Minibinder substitutions against the DNA repair protein RecO

The binder covers a surface of Parcubacteria group RecO made of several helices and a neighboring strand, where charged side chains surround a few nonpolar ones. The structures and binding effects described here are predictions, not measurements.

Target sequence: MSNGLYQTEGIILNRLDVGEADRILTVFTKDFGLLRLFGRGTRRVSSKLNKFLNLFSYGRFSFVSGKETWHLIDAEDLERFGEDKFETLGRASNFIGRFCRGEGQEEKLWEAFLTFIKSGDELLFYARGLAALGYLDEKEIAKNSREDLARLTKDAIARSQL

Starting binder, 66 residues: SKESWTKGEKDLFGDLLKSNVYRAFQLAYHQKRNGFLKSADEYFALGKKLATPEQIKSNEAYFESQ

Predicted structure:
């Protein structure tokens, strides 16, 4: 990895306190898949970044390569979801964490996520996500009632765990 | 909305929610055990928001003991 500055859009799916004043952020991103970013000092009262680092914050994140991890440099809000979205985003986060294979770009999964955020159509997000990953035939999405698509989606999730 | 979900959707989303509830509580315990009490309380509140009353009751006792 280079020592250059990297930037991407993403959504914070998890936040853990670590060390004396630090955090580890798990971010699903447009350009880098699922990233783990080390937020040095972000628990300090003086931290200017802390207000942008909430669970399910959608933003633009700047980071650099550290010795053994990625280091967060800057963050900017693009959208913040209210508590009424917590359950839905929690389910989506669980799905992303199970199927996104780490730091490689997942362009089709990201596009499905953006569509889901705008439409609110959670079932289509899972179906399109599984299709992008090869666990569901994309043709089945348009051909089936919502009931049948939900069952196909659940079956595909089960097969992926083998 | 939840009112418009088919039975299949309710089943699928229920499965995904169950895993998320478990994870939220496990993160709360991990953070409390490591001394990060604010973070632990935040994850525990998340778990309670998503869980059934029965799940809350059993997890409250365990969380208090940590």
């Amino acid at each position: 990895m280079s020592n250059g500055l990297y930037q991407t859009e993403g959504i914070i799916l998890n936040r853990l306190d670590v060390g004396e004043a630090d955090r580890i952020l798990t971010v699903f991103t447009k350009d880098f898949g699922l990233l783990r970013l080390f937020g040095r000092g972000t628990r300090r009262v003086s931290s200017k970044l802390n207000k942008f680092l909430n669970l399910f914050s959608y933003g633009r994140f700047s980071f650099v390569s550290g010795k053994e991890t990625w280091h967060l440099i800057d963050a900017e809000d693009l959208e913040r979801f209210g508590e009424d979205k917590f359950e839905t985003l929690g389910r989506a986060s669980n799905f992303i964490g199970r199927f996104c294979r780490g730091e490689g770009q997942e362009e089709k999964l990201w596009e499905a996520f953006l569509t889901f955020i705008k439409s609110g159509d959670e079932l289509l997000f899972y179906a399109r996500g599984l299709a992008a990953l090869g666990y569901l035939d994309e043709k089945e999405i348009a051909k089936n009632s919502r009931e049948d698509l939900a069952r196909l989606t659940k079956d595909a999730i089960a097969r992926s765990q083998l | 909305s939840k009112e418009s979900w088919t039975k299949g959707e309710k089943d699928l989303f229920g499965d995904l929610l169950k895993s998320n509830v478990y994870r939220a509580f496990q993160l709360a315990y991990h953070q409390k055990r490591n001394g990060f009490l604010k973070s632990a309380d935040e994850y525990f509140a998340l778990g309670k928001k998503l869980a059934t009353p029965e799940q809350i009751k059993s997890n409250e006792a365990y969380f208090e003991s940590q």

The binder's first helix lays Leu12, Phe13, Leu16 and Leu17 against the target's helices, while its second helix and the preceding loop meet the strand around target Arg15 and Asp17. Each candidate is built on the baseline, the best design so far, and compared with it.

1. With Lys7Arg and Leu17Val, the binder is predicted to bind far worse, and no reliable pose emerges. In the baseline, binder Lys7 hydrogen-bonds to target Glu147 through its backbone, which arginine could also do. Binder Leu17 rests on target Glu87 and Arg91. Valine is shorter and less suited to a helix, but its effect cannot be separated from arginine's.

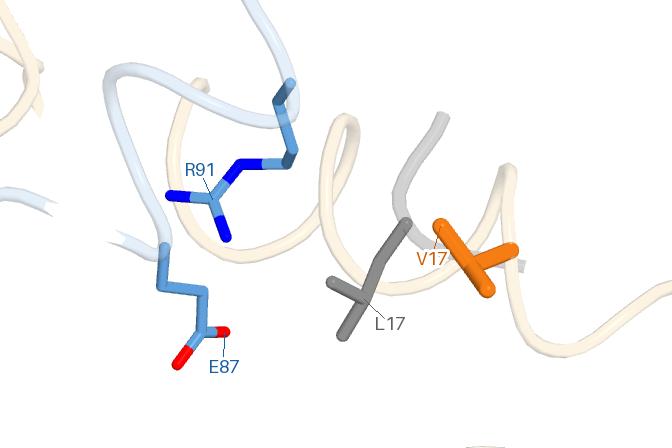
Leu17Val overlaid on the earlier pose by target Glu87 and Arg91, with the old side chain gray, the new one orange and target residues blue. The close-ups each come from a single predicted structure, whose polar contacts are dashed; the text follows the consensus of the predictions, so the two can differ.

2. Engineered into the baseline, Phe36Lys and Tyr43Phe greatly loosen predicted binding, leaving the placement uncertain. The binder's Phe36, in the loop, lies against target Asp17, Val18 and Arg43, and its Tyr43 hydrogen-bonds to target Asn14 and the Arg15 backbone. The pair removes that hydroxyl and puts a positive charge near an arginine; either could be costly.

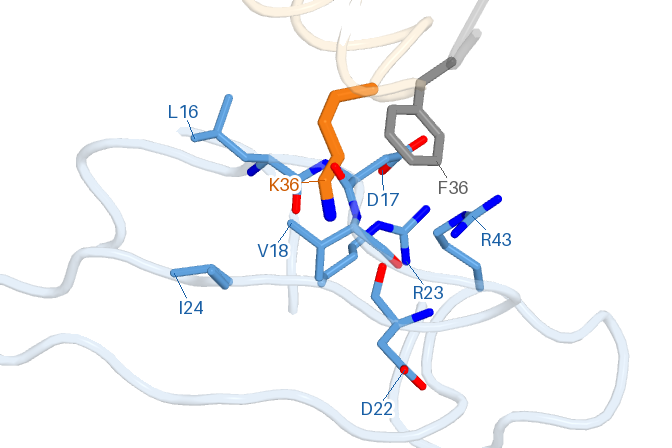
Phe36Lys overlaid on the earlier pose, with target Asp17, Val18 and Arg43.

3. The change to Leu17Tyr and Phe36Val makes the modelled hold far looser, with no dependable pose. Tyrosine may crowd the binder leucine's place against target Glu87 and Arg91, while valine offers target Asp17, Val18 and Arg43 much less surface than a ring.

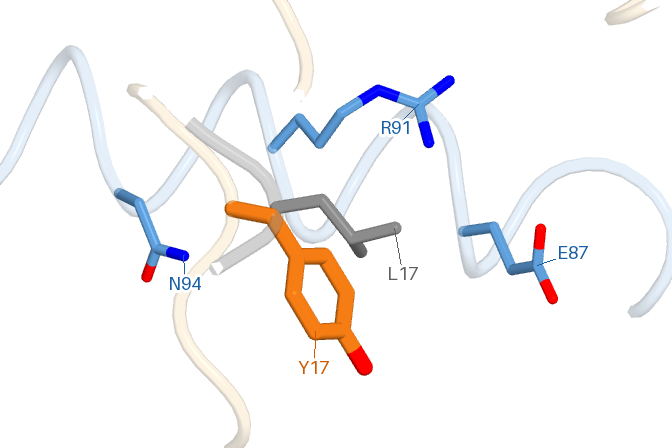
Leu17Tyr with target Glu87, Arg91 and Asn94.

4. For Ser19Thr, the prediction is weaker binding than the baseline. Binder Ser19 only grazes target Asn94 and Arg98, whereas threonine settles against Asn94. The added contact does not explain the loss, though threonine's branched side chain may sit less comfortably in the first helix.

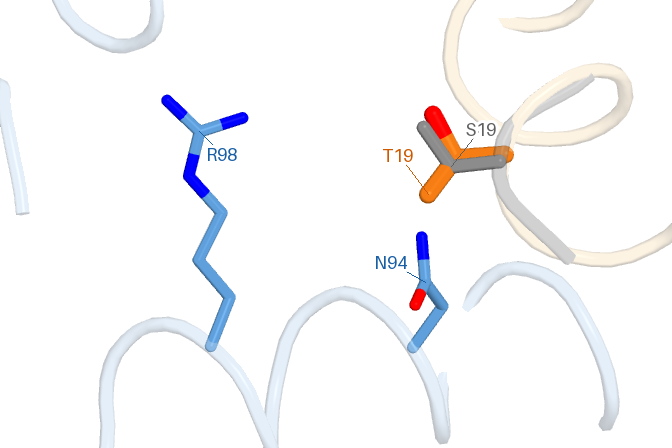
Ser19Thr with target Asn94 and Arg98.

5. With Leu16Tyr, computed binding deteriorates sharply, and the binder has no convincing placement. Binder Leu16 fits against target Arg91 and Tyr126. This lone substitution suggests that the space suits a compact aliphatic side chain and cannot readily take a long, rigid ring with a polar tip.

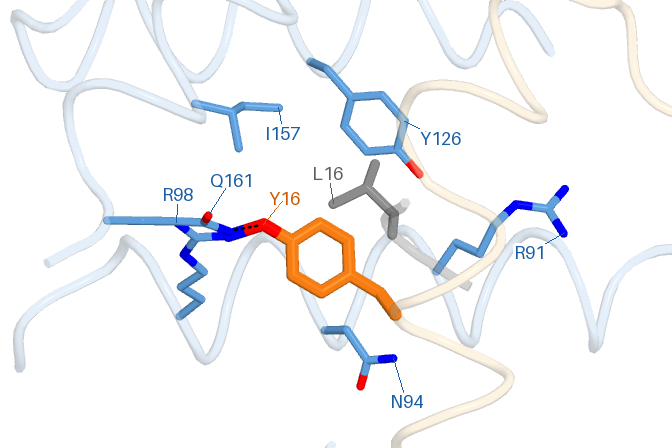
Leu16Tyr with target Arg91, Asn94, Arg98 and Tyr126.

6. As for Arg23Glu and Phe36Lys, the binder is expected to bind far worse, and its pose is unresolved. Binder Arg23 only brushes target Leu13, Asn14 and Ser93, so it has little direct contact to lose. Lys36 again removes the ring beside target Val18 and Arg43, making it a suspect, although the charge reversal could also matter.

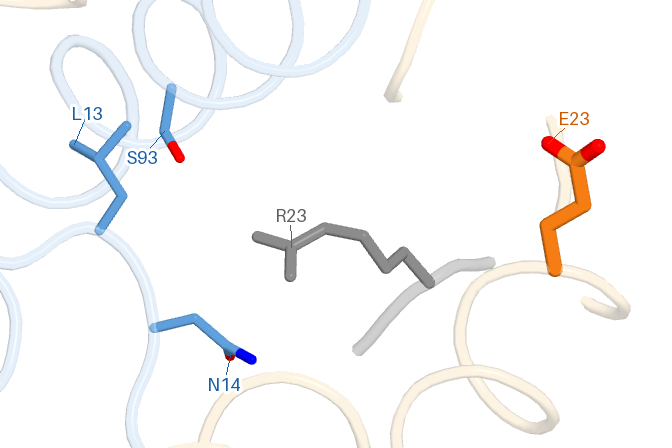
Arg23Glu overlaid on the earlier pose, with target Leu13, Asn14 and Ser93.

7. Introducing Glu9Asp and Phe36Lys greatly loosens predicted binding and yields no trustworthy pose. Binder Glu9 leans on target Leu123 and forms a salt bridge with Arg146; aspartate keeps the charge but has less reach. Every candidate carrying the binder's Lys36 has fared this way, though always with another substitution alongside.

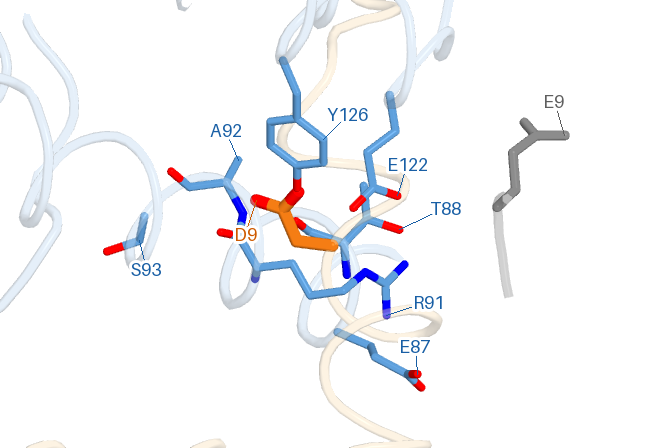
Glu9Asp overlaid on the earlier pose, with target Arg91, Glu122 and Tyr126.

8. After Phe13His and Asp15Glu, the computed hold is far looser, and the binder's position is uncertain. Binder Phe13 nestles among target Arg91, Glu122, Leu123 and Tyr126, where a smaller, more polar histidine probably fits poorly. Lengthening binder Asp15 could also disturb its salt bridge with target Lys154.

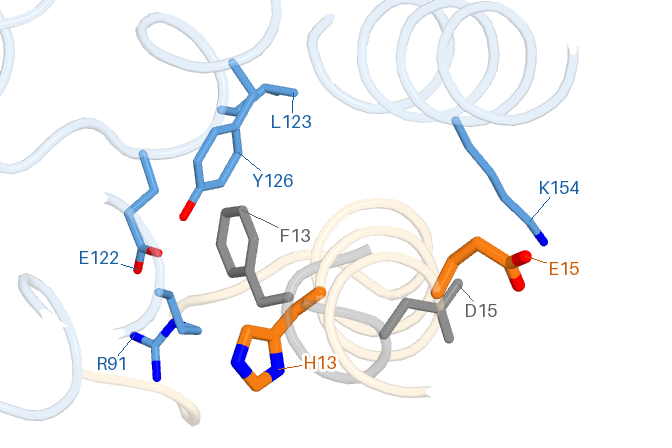
Phe13His and Asp15Glu with target Arg91, Glu122, Leu123, Tyr126 and Lys154.

9. For Ser19Asp and Phe36Tyr, predicted binding is improved. Binder Asp19 turns serine's glancing contact into a salt bridge with target Arg98. Binder Tyr36 keeps the ring against target Asp17, Val18 and Arg43 and adds a hydrogen bond to the Gly19 backbone. Either could contribute, and both enter the baseline.

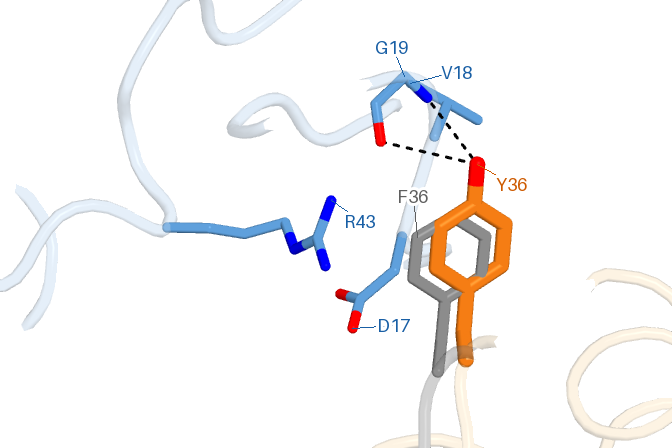
Phe36Tyr with target Asp17, Val18, Gly19 and Arg43.

10. With Glu9Ala and Tyr43Glu, modelled binding falls far below the new baseline, and no credible pose remains. Alanine cannot replace binder Glu9's salt bridge with target Arg146. Glutamate is unlikely to reproduce binder Tyr43's hydrogen bonds to target Asn14 and the Arg15 backbone. Their separate costs are unknown.

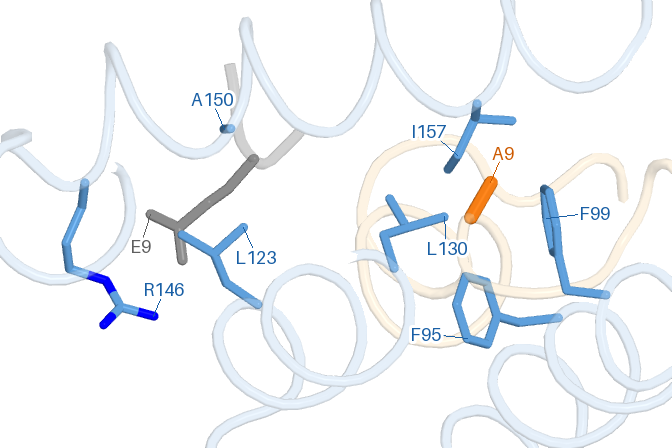
Glu9Ala overlaid on the earlier pose, with target Leu123, Arg146 and Ala150.

11. As for Asn20Tyr, the binder is predicted to bind far better. Binder Asn20 rests only on target Gly90, while tyrosine covers Asn94 too. Glycine has no side chain, so it plausibly leaves room for a flat ring against the target helix. Elsewhere, binder Trp5 now meets target Arg91, and binder Gln31 lies against target Asp17. Tyr20 is carried forward.

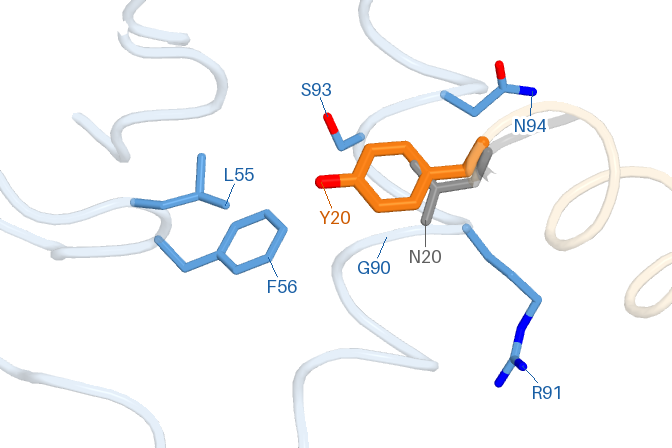
Asn20Tyr with target Gly90, Arg91, Ser93 and Asn94.

12. Engineered into this baseline, Tyr36Phe roughly preserves predicted binding. The binder's ring still touches target Asp17, Val18 and Arg43, but the hydrogen bond to the Gly19 backbone disappears. The hydroxyl thus seems to add little, hinting that binder Asp19 mattered more in candidate 9, although that baseline differed. Tyr36 stays.

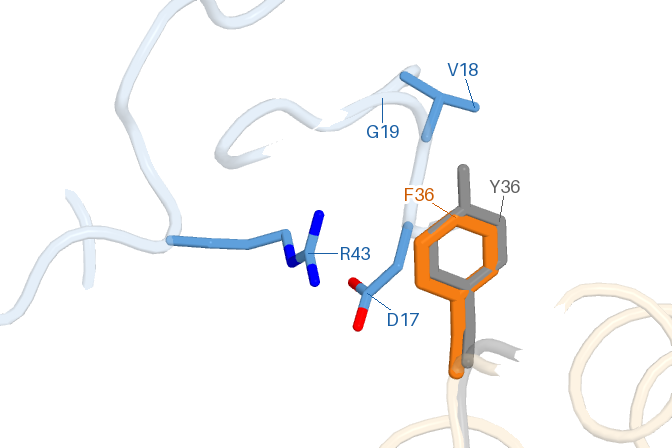
Tyr36Phe with target Asp17, Val18, Gly19 and Arg43.

13. The change to Phe13Tyr and Leu50Val makes the expected hold looser. Binder Tyr13 keeps phenylalanine's neighbors and adds a hydrogen bond to the target's Leu123 backbone. Binder Val50, like leucine, touches target Glu87, but Trp5 loses target Arg91. These contacts do not clearly explain the decline; burying a hydroxyl or shortening the leucine might be responsible.

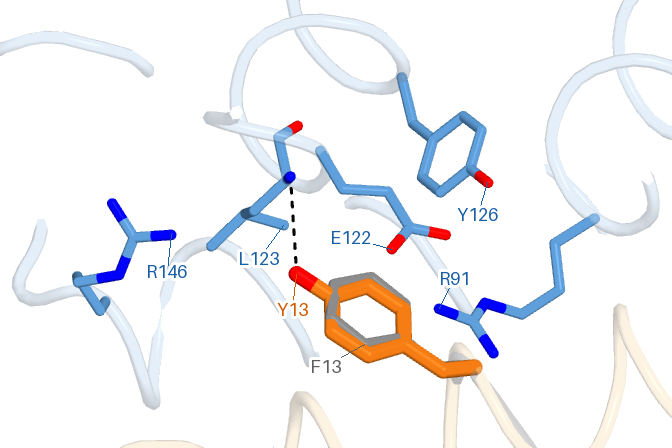
Phe13Tyr with target Arg91, Glu122, Leu123 and Tyr126.

14. For Tyr20Asn and Tyr36Phe, predicted binding is greatly weakened. Binder Asn20 keeps target Gly90 but gives up Asn94, and Phe36 lacks the bond to target Gly19. Binder Trp5, Thr6 and Gln31 also lose packing against target Arg91, Arg146 and Asp17, respectively. Since Tyr36Phe alone is about neutral, the loss points to removing Tyr20.

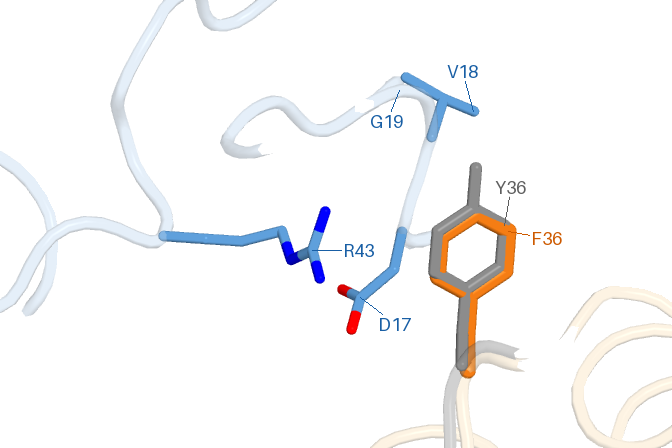
Tyr36Phe with target Asp17, Val18, Gly19 and Arg43.

15. With Ser39Tyr and Glu42Asn, computed binding deteriorates sharply. In the binder's second helix, Ser39 touches only target Asp17; tyrosine also reaches target Arg15 and Arg23, hydrogen-bonding to the latter. Binder Asn42, however, makes no lasting contact, whereas glutamate pairs with target Arg15. The lost salt bridge may outweigh the new contacts, or the ring itself may crowd the strand.

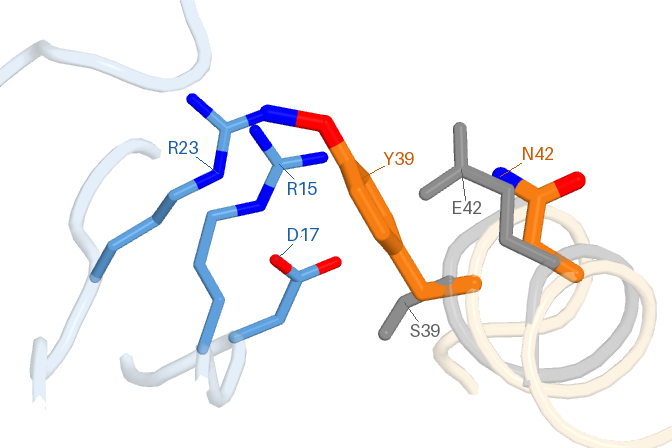
Ser39Tyr and Glu42Asn with target Arg15, Asp17 and Arg23.

16. As for Glu9Asp and Tyr20Leu, the binder is expected to bind worse. Binder Asp9 retains the salt bridge with target Arg146 but leaves Leu123, and Leu20 touches target Arg91 as well as Gly90 and Asn94. Binder Tyr43 gains target Leu55, while Thr6 and Lys7 lose contacts with target Glu147 and Lys49 loses its salt bridge with target Glu83. The shorter acid may unsettle the start of the helix, or leucine may replace the ring poorly.

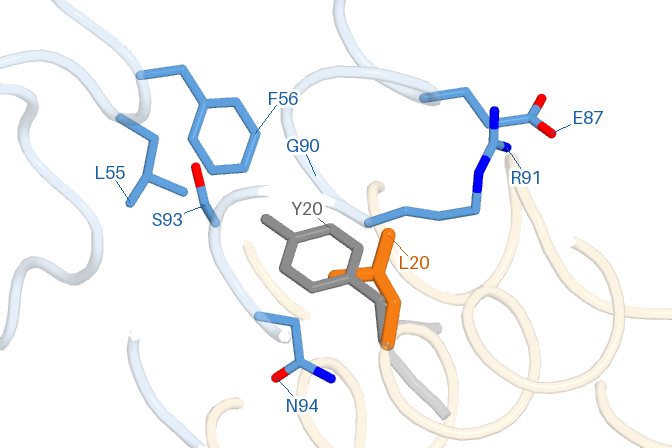
Tyr20Leu with target Gly90, Arg91 and Asn94.

17. Introducing Glu9Asp and Leu17Glu loosens predicted binding. Here binder Asp9 merely skims target Arg146 and Ala150. Binder Glu17 touches target Arg91 and forms a salt bridge with it, but sits near the like-charged Glu87, which leucine covers without repulsion. Binder Leu12 gains target Tyr126, while Thr6 loses packing on target Arg146 and Glu147, and Lys7 loses its bond to Glu147. That slippage, echoing candidate 16, implicates Asp9 without isolating it.

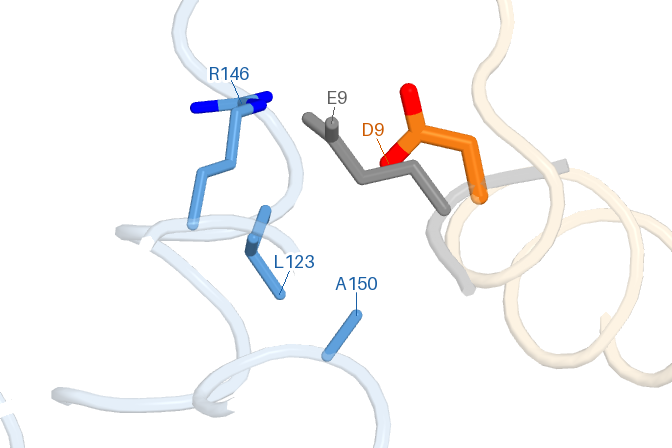
Glu9Asp with target Leu123, Arg146 and Ala150.

18. After Arg23Gln and Ala28Gly, the modelled hold is tighter. Binder Gln23 hydrogen-bonds to target Asn94, which arginine scarcely reaches in this baseline. Binder position 28 has no persistent target contact with either side chain, and Trp5 loses target Arg91. The pairing of amides is a plausible source of the gain, but an indirect effect of glycine remains possible. Both substitutions are kept.

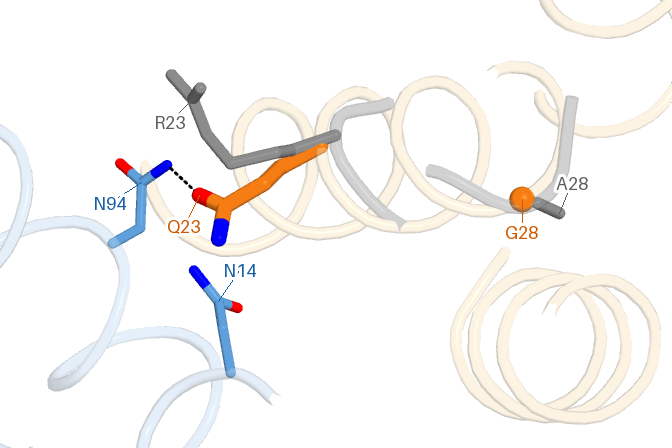
Arg23Gln and Ala28Gly with target Asn14 and Asn94.

The best design overall is candidate 18, carrying Ser19Asp, Asn20Tyr, Arg23Gln, Ala28Gly and Phe36Tyr. It is predicted to bind far better than the start, with a confidently modelled interface.

Final sequence: SKESWTKGEKDLFGDLLKDYVYQAFQLGYHQKRNGYLKSADEYFALGKKLATPEQIKSNEAYFESQ

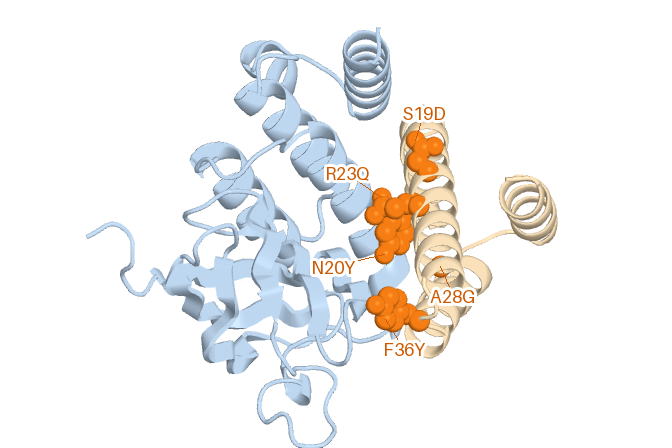
The final complex, with the target pale blue, the binder pale orange and side chains that differ from the start as orange spheres.

The predictions favor a nonpolar first-helix core of binder Leu12, Phe13, Leu16 and Leu17, centered near target Arg91 and Tyr126, extended by Tyr20 over target Gly90 and Asn94. That tyrosine is the best-supported gain. Around the core, they favor acids facing the target's positive charges: binder Glu9 with Arg146, Asp15 with Lys154, Asp19 with Arg98 and Glu42 with Arg15. Binder Gln23 offers a neutral partner for target Asn94. Along the target's strand, the favored binder has phenylalanine or tyrosine at 36, a small Ser39, and Tyr43 bonded to the Arg15 backbone.

The clearest things to avoid in the binder are tyrosine at 16, threonine at 19 and a return to asparagine at 20. Shortening Glu9, replacing Phe13 or Leu17, removing the ring at 36 and neutralizing Glu42 also look unfavorable, though these appear only in paired substitutions. Extra contacts alone do not ensure better predicted binding.